Target, a YfcL family protein from Pseudomonadota: MSSTSSFIEYGEQLDQRLRDMERNVPEEQLFAYSYLMGHISLVTYEEGTDVAEFNLRMNEAIEQAFNVDRLSEDDKSLISHLWHQIKA

Starting minibinder: MTLEEFEEKARKVLDKLALSPEEKEEIIEELKEEFEELKKKGEIDEVAVYRLAFGSIAKRKAKR

Predicted structure:
């Protein structure tokens, strides 16, 4: 078993969890789901070791993205809520 | 939905992101091709717009 396998496997689990959750959400929430899924995909492509490192990189990626993207406060709140809801 | 409606929604998504005008146009062209395939299957809806937009962005950054 390698740490890299754990890192990638966790990213895939997060992606699947969001896909399951979005099946029943209103359209105005879909941006937040897809935004987070995009960042999960990006972090998954990075070389990492474990769940804790994945979460750390996710926190950093979201913080940086919030500083440069043109998100409403409602967008940021929902994205943050979803992230905290699905992470380990 | 029509291609025009799809493109309009996709642009709204991309406009919220820190992308260059060139990156946005490249992504839009890719999305329009994928849209035509989904349209033939009758699978176009609001989820598809968002998933396609962010999927294309992820692929571009992974090529780095």
């Amino acid at each position: 078993m390698s740490s890299t396998s754990s890192f990638i496997e966790y990213g895939e689990q997060l992606d699947q969890r969001l896909r399951d959750m979005e099946r029943n959400v209103p359209e105005e929430q879909l941006f937040a789901y897809s935004y987070l899924m995009g960042h999960i995909s990006l972090v998954t492509y990075e070389e990492g070791t474990d769940v804790a490192e994945f979460n750390l990189r996710m926190n950093e990626a979201i913080e940086q993205a919030f500083n440069v993207d043109r998100l409403s406060e409602d967008d940021k709140s929902l994205i943050s809520h979803l992230w905290h809801q699905i992470k380990a | 939905m029509t291609l025009e409606e799809f493109e309009e929604k996709a642009r709204k998504v991309l406009d919220k992101l820190a992308l260059s005008p060139e990156e946005k146009e490249e992504i839009i062209e890719e999305l329009k091709e994928e849209f035509e395939e989904l349209k033939k299957k009758g699978e176009i809806d609001e989820v598809a717009v968002y998933r396609l937009a962010f999927g294309s962005i992820a692929k571009r950054k992974a090529k780095r």

All structures and binding outcomes here were computed predictions; none was measured.

## Variant 1

K9E+E46Q left predicted binding essentially unchanged. In binder helix 1, Lys9 had formed a salt bridge with target Glu27, whereas Glu9 found no lasting partner. In helix 3, Gln46 still lay against Glu27, without the like charge of Glu46. Losing an attraction may have offset relieving a repulsion. The starting sequence remained the working design.

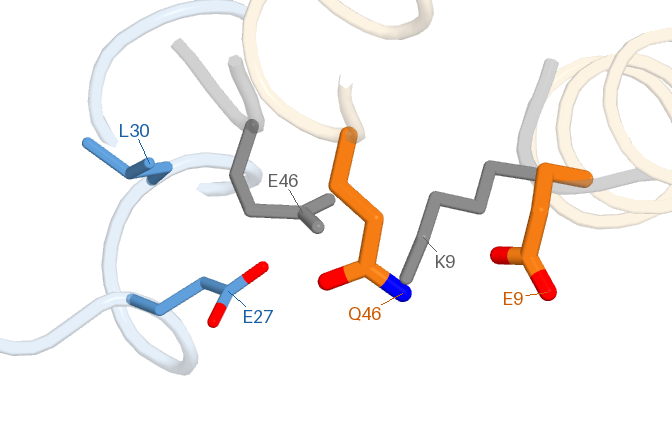
K9E and E46Q near target Glu27 and Leu30, with old side chains gray, new ones orange and target residues blue. The close-ups each come from a single predicted structure, whose polar contacts are dashed; the text counts only contacts that most of the models share.

## Variant 2

K9L+F54V was predicted to bind more weakly and was dropped. Leucine could not keep the salt bridge to target Glu27, and valine replaced the helix 3 ring that had covered target Phe31, Ser34 and Tyr35. The variant could not be placed reliably on the target, so the cost of each change was unclear.

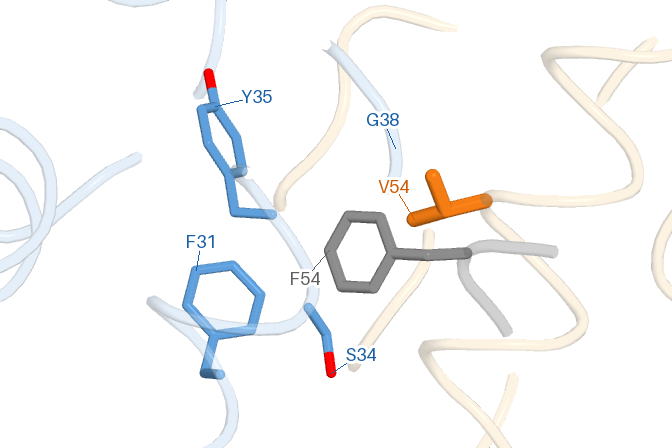
F54V with target Phe31, Ser34, Tyr35 and Gly38.

## Variant 3

L17R+F54V was predicted to be tolerated, with no net gain, and was not kept. In the binder loop, Arg17 retained the contact of Leu17 with target Tyr35 and added a salt bridge to Asp69. Val54 touched only target Ser34, while binder Tyr50 gained packing and a hydrogen bond with Glu27. These additions may have compensated for the missing ring.

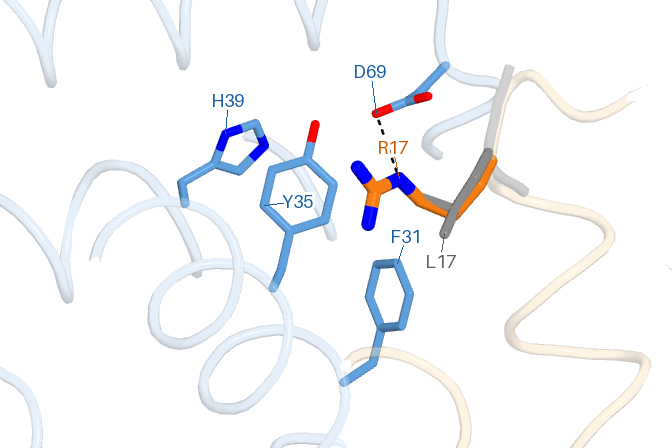
L17R with target Phe31, Tyr35, His39 and Asp69.

## Variant 4

A18L+Y50F reduced predicted binding and was set aside. Binder loop residue Ala18 had touched target Val68 and made a backbone hydrogen bond to Asp69, while binder Tyr50 had rested on Leu30, Phe31 and Ser34. With no dependable model of the new complex, the added loop bulk and the lost hydroxyl both remained possible causes.

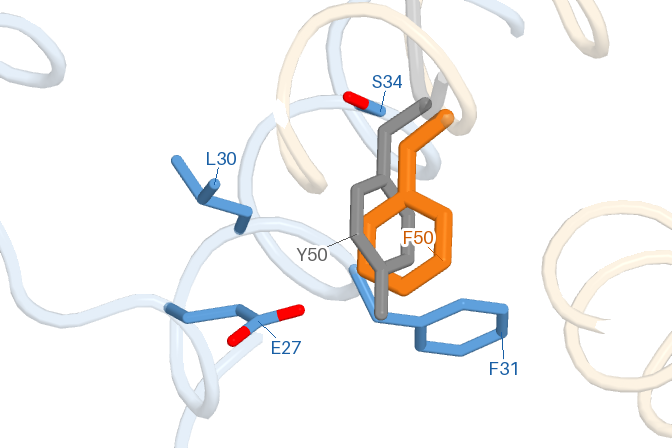
Y50F, overlaid on the earlier design's pose, with target Glu27, Leu30, Phe31 and Ser34.

## Variant 5

L17M+V47S was predicted to bind far more tightly and became the working design. Where binder Leu17 had touched only target Tyr35, Met17 also reached Phe31 and Asp69 and made a backbone hydrogen bond to Arg70. Its longer, flexible side chain probably fitted this aromatic patch better. In helix 3, Ser47 only grazed target Glu22 and Leu30, whereas Val47 had sat against Leu30, and binder Tyr50 gained contact with Glu27. Neither change was tested alone.

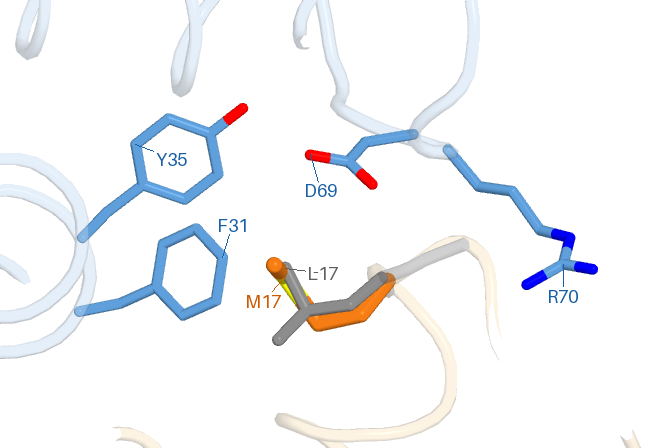
L17M with target Phe31, Tyr35, Asp69 and Arg70.

## Variant 6

D15E+K16F was expected to be a much weaker binder than the new working design and was discarded. In helix 1, Asp15 had merely brushed target Arg70, but Lys16 had contacted target Phe31, paired with Asp75 and shared a backbone hydrogen bond with Arg70. Phenylalanine cannot form that salt bridge, a plausible cost, although the variant's placement was uncertain.

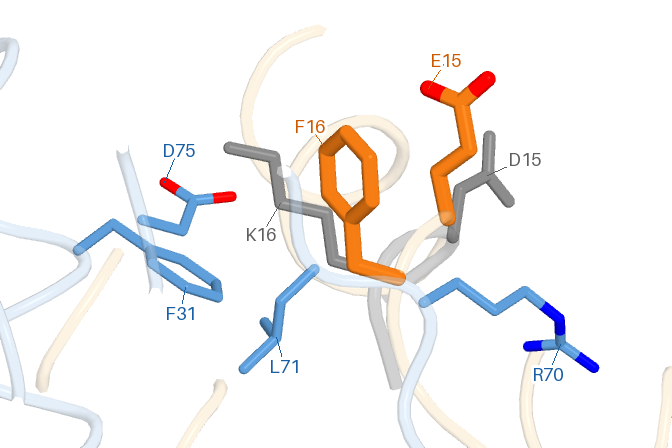
D15E and K16F, overlaid on the earlier design's pose, with target Phe31, Arg70, Leu71 and Asp75.

## Variant 7

L19D+R51M was predicted to destabilize the complex greatly and was not kept. In the binder loop, Asp19 lost leucine's faint contact with target Arg70. In helix 3, Met51 met target Ser34 and Met37, escaping the like charge of Arg19 but giving up a salt bridge to Glu22.

The loop's contacts also shifted: Met17 lost its hydrogen bond to target Arg70, and Ala18 left Val68 and Asp69 to bond with Arg70. New contacts from binder Ser47 to Glu22 and from binder Phe54 to Gly38 apparently did not compensate.

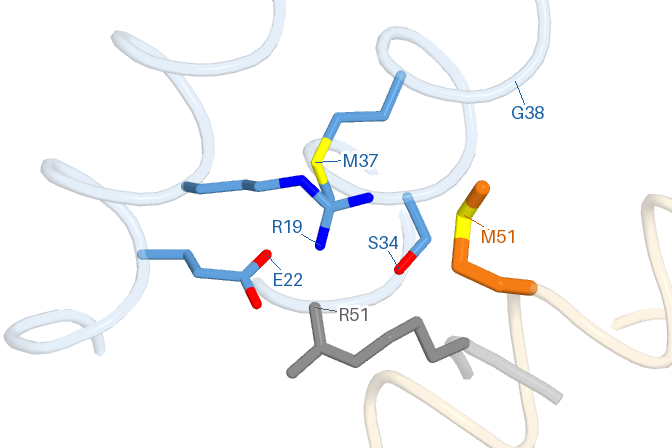
R51M with target Arg19, Glu22, Ser34 and Met37.

## Variant 8

With K9N+F54V, predicted binding was sharply reduced, and the working design stood. No trustworthy arrangement emerged. As in variant 2, the binder lacked both the charge that paired with target Glu27 and the ring covering Phe31, Ser34 and Tyr35, suggesting that this double loss was hard to absorb.

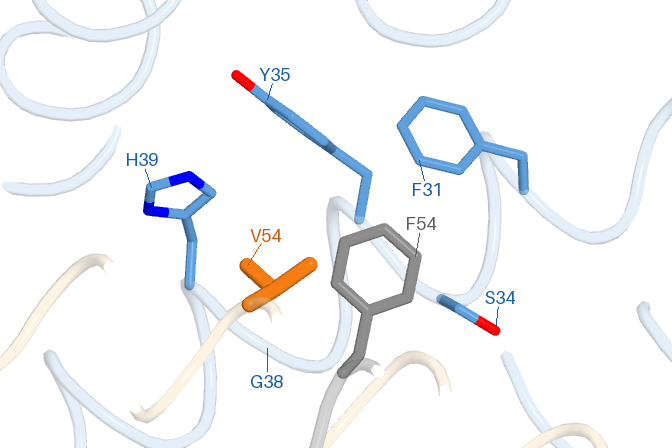
F54V with target Phe31, Ser34, Tyr35, Gly38 and His39.

## Variant 9

A18L+Y50W was predicted to be highly damaging and was dropped. Binder Tyr50 had hydrogen-bonded to target Glu27 while lying against Glu27, Leu30 and Phe31. Tryptophan is larger and lacks the hydroxyl, but its contacts could not be assigned reliably. Because both replacements of Tyr50 came with A18L, beside target Val68, the loop change could equally have been responsible.

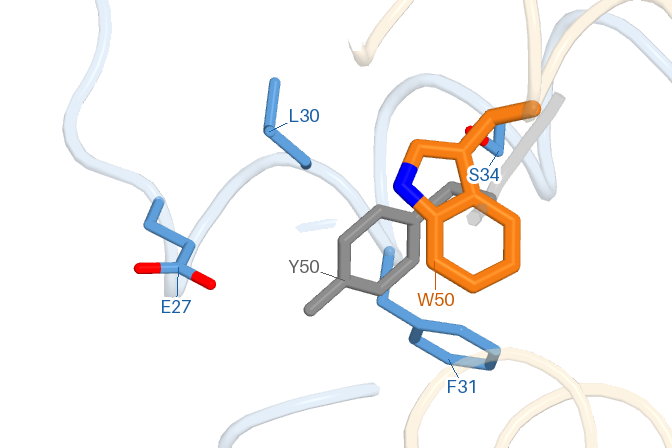
Y50W with target Glu27, Leu30, Phe31 and Ser34.

## Variant 10

F54L+A58D was predicted to bind far more weakly and was not carried forward. Binder Leu54 kept target Tyr35 and reached Gly38 but lost Phe31 and Ser34. Further along helix 3, Asp58 touched target Leu42 as alanine had, and binder Arg51 gained contact with Met37. Poorer aromatic packing, a carboxylate against a hydrophobic side chain, or both could explain the decline.

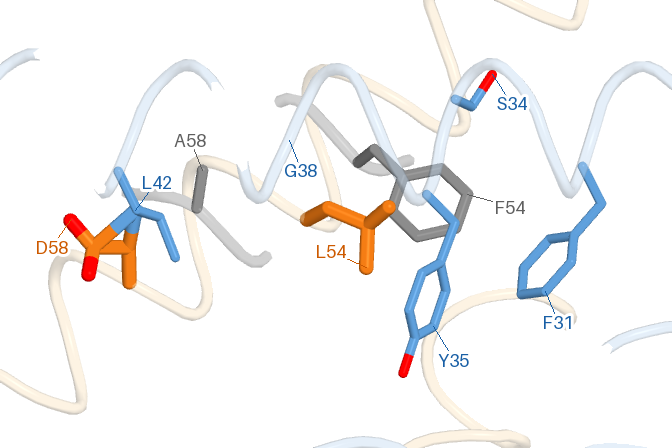
F54L and A58D with target Phe31, Ser34, Tyr35, Gly38 and Leu42.

## Variant 11

K16I+L19V greatly reduced predicted binding and was discarded. Binder Leu19 had only skimmed target Arg70, whereas Lys16 had offered a hydrocarbon stem to target Phe31 and a charge to Asp75. Losing the lysine seemed the likelier cause, though the complex was too uncertain to confirm it.

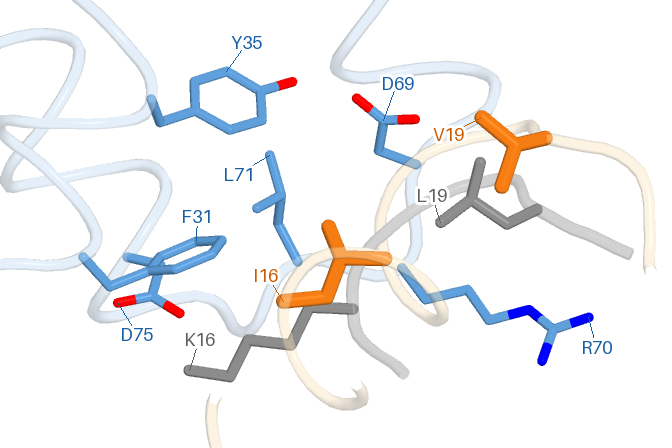
K16I and L19V with target Phe31, Tyr35, Asp69, Arg70 and Asp75.

## Variant 12

K16M+Y50R was expected to be a far weaker binder, so the working design stayed. Methionine resembles lysine in shape but has no charge for target Asp75, and arginine removed the binder ring that had rested on Leu30 and Phe31. As with the other replacements of binder Lys16, no reliable binding geometry was found, and a second change clouded the cause.

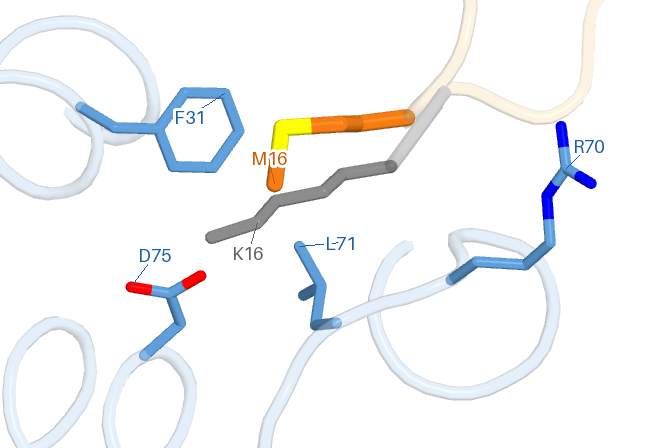
K16M with target Phe31, Arg70, Leu71 and Asp75.

## Variant 13

K9R+A18M was predicted to destabilize the complex and was set aside. Binder Arg9 preserved the salt bridge to target Glu27, and Met18 preserved both the contact with target Val68 and the backbone hydrogen bond to Asp69. The contacts did not explain the loss.

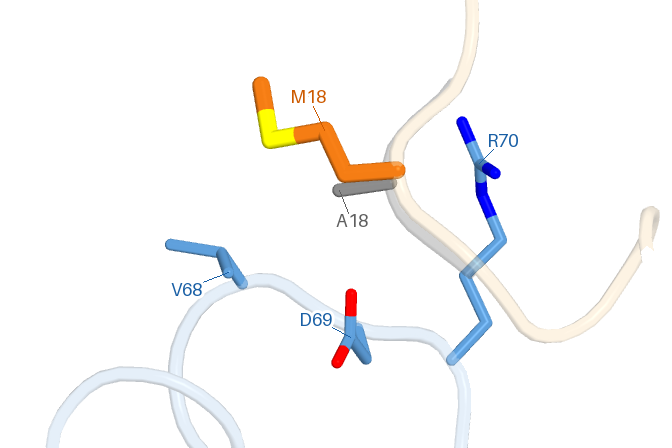
A18M with target Val68, Asp69 and Arg70.

## Variant 14

A18E+A58M was predicted to be highly advantageous, and both changes joined the working design. Binder Glu18 kept alanine's contacts with target Val68 and Asp69. Met58 extended across target Gly38, His39 and Leu42, where Ala58 had reached only Leu42. A long nonpolar side chain plausibly filled the space left open by the glycine, although a contribution from Glu18 could not be excluded.

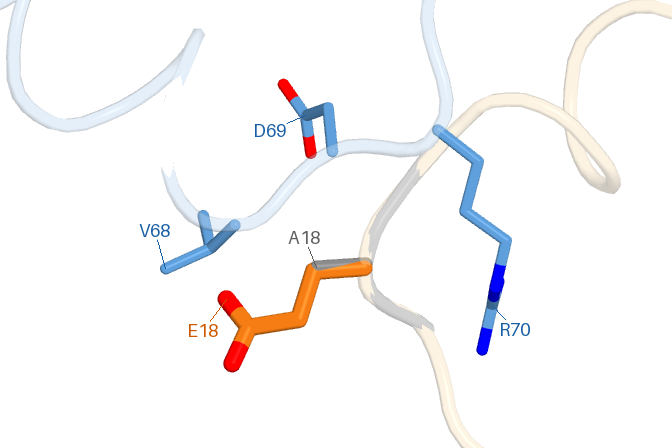
A18E with target Val68, Asp69 and Arg70.

## Variant 15

M17Y+F54I was predicted to bind more weakly than the updated working design and was dropped. Both new side chains touched the same target residues as before, but the loop lost its backbone hydrogen bonds to target Arg70 and Asp69, and binder Glu18 moved from Val68 to Arg70. The rigid tyrosine may have displaced the loop. Added contact between binder Ser47 and target Leu30, and a salt bridge from binder Arg51 to Glu22, apparently fell short of compensating.

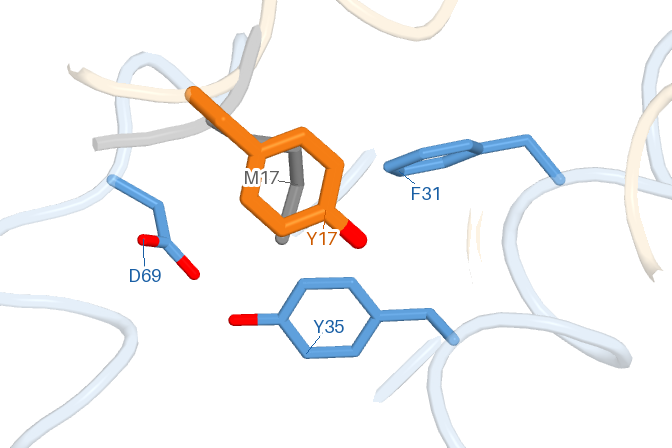
M17Y with target Phe31, Tyr35 and Asp69.

## Variant 16

I44V+R51H improved predicted binding and was kept. Binder loop position 44 made no persistent target contact with either side chain. Binder Arg51 had sat near the like charge of target Arg19, whereas His51 hydrogen-bonded to target Glu22 and rested on Met37. A shorter, mostly neutral side chain probably eased the repulsion while supplying a polar partner, though the change was not isolated.

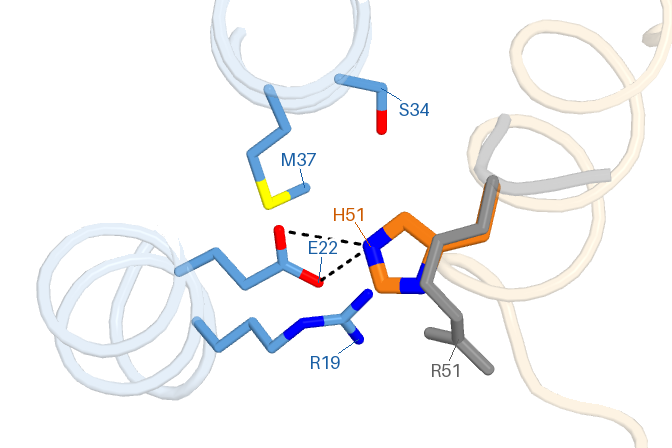
R51H with target Arg19, Glu22, Ser34 and Met37.

## Final design

The best design overall carried L17M+A18E+I44V+V47S+R51H+A58M. It was predicted to bind far more tightly than the start, with a confidently modelled interface.

Final sequence: MTLEEFEEKARKVLDKMELSPEEKEEIIEELKEEFEELKKKGEVDESAVYHLAFGSIMKRKAKR

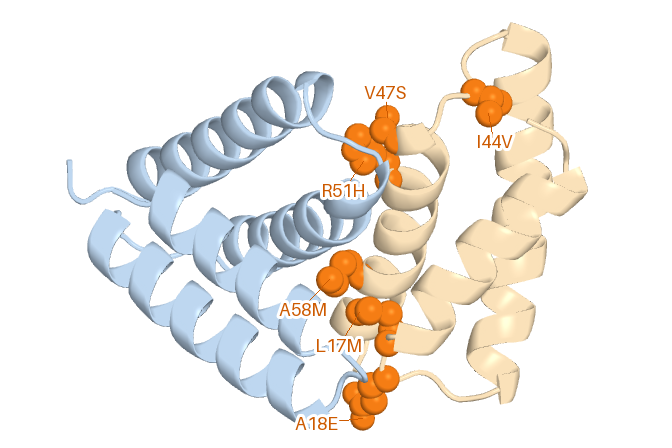
The final complex, with the target pale blue, the binder pale orange and side chains that differ from the start as orange spheres.

## What the predictions favored

The predictions favored a binder that covered the target surface from Leu30 through Phe31 and Tyr35 to Leu42. Binder helix 3 did this with aromatic rings at 50 and 54 and a long nonpolar methionine at 58, helped by Val13 of helix 1 against target Phe31. In the binder loop, flexible Met17 and Glu18 combined side-chain packing with backbone hydrogen bonds to target Arg70 and Asp69.

Around this core, the favored binder residues were Lys16 for target Asp75 and a polar, mostly neutral His51 for target Glu22. Binder Lys9 paired with Glu27, though its loss was tolerated alongside E46Q.

The predictions disfavored variants that replaced binder Lys16 or Tyr50, put aspartate at 19 or 58, put leucine or methionine at 18, or disturbed the loop's hydrogen bonds. Shrinking Phe54 was tolerated only alongside L17R. Because every variant carried two changes, these preferences for single positions remained inferences.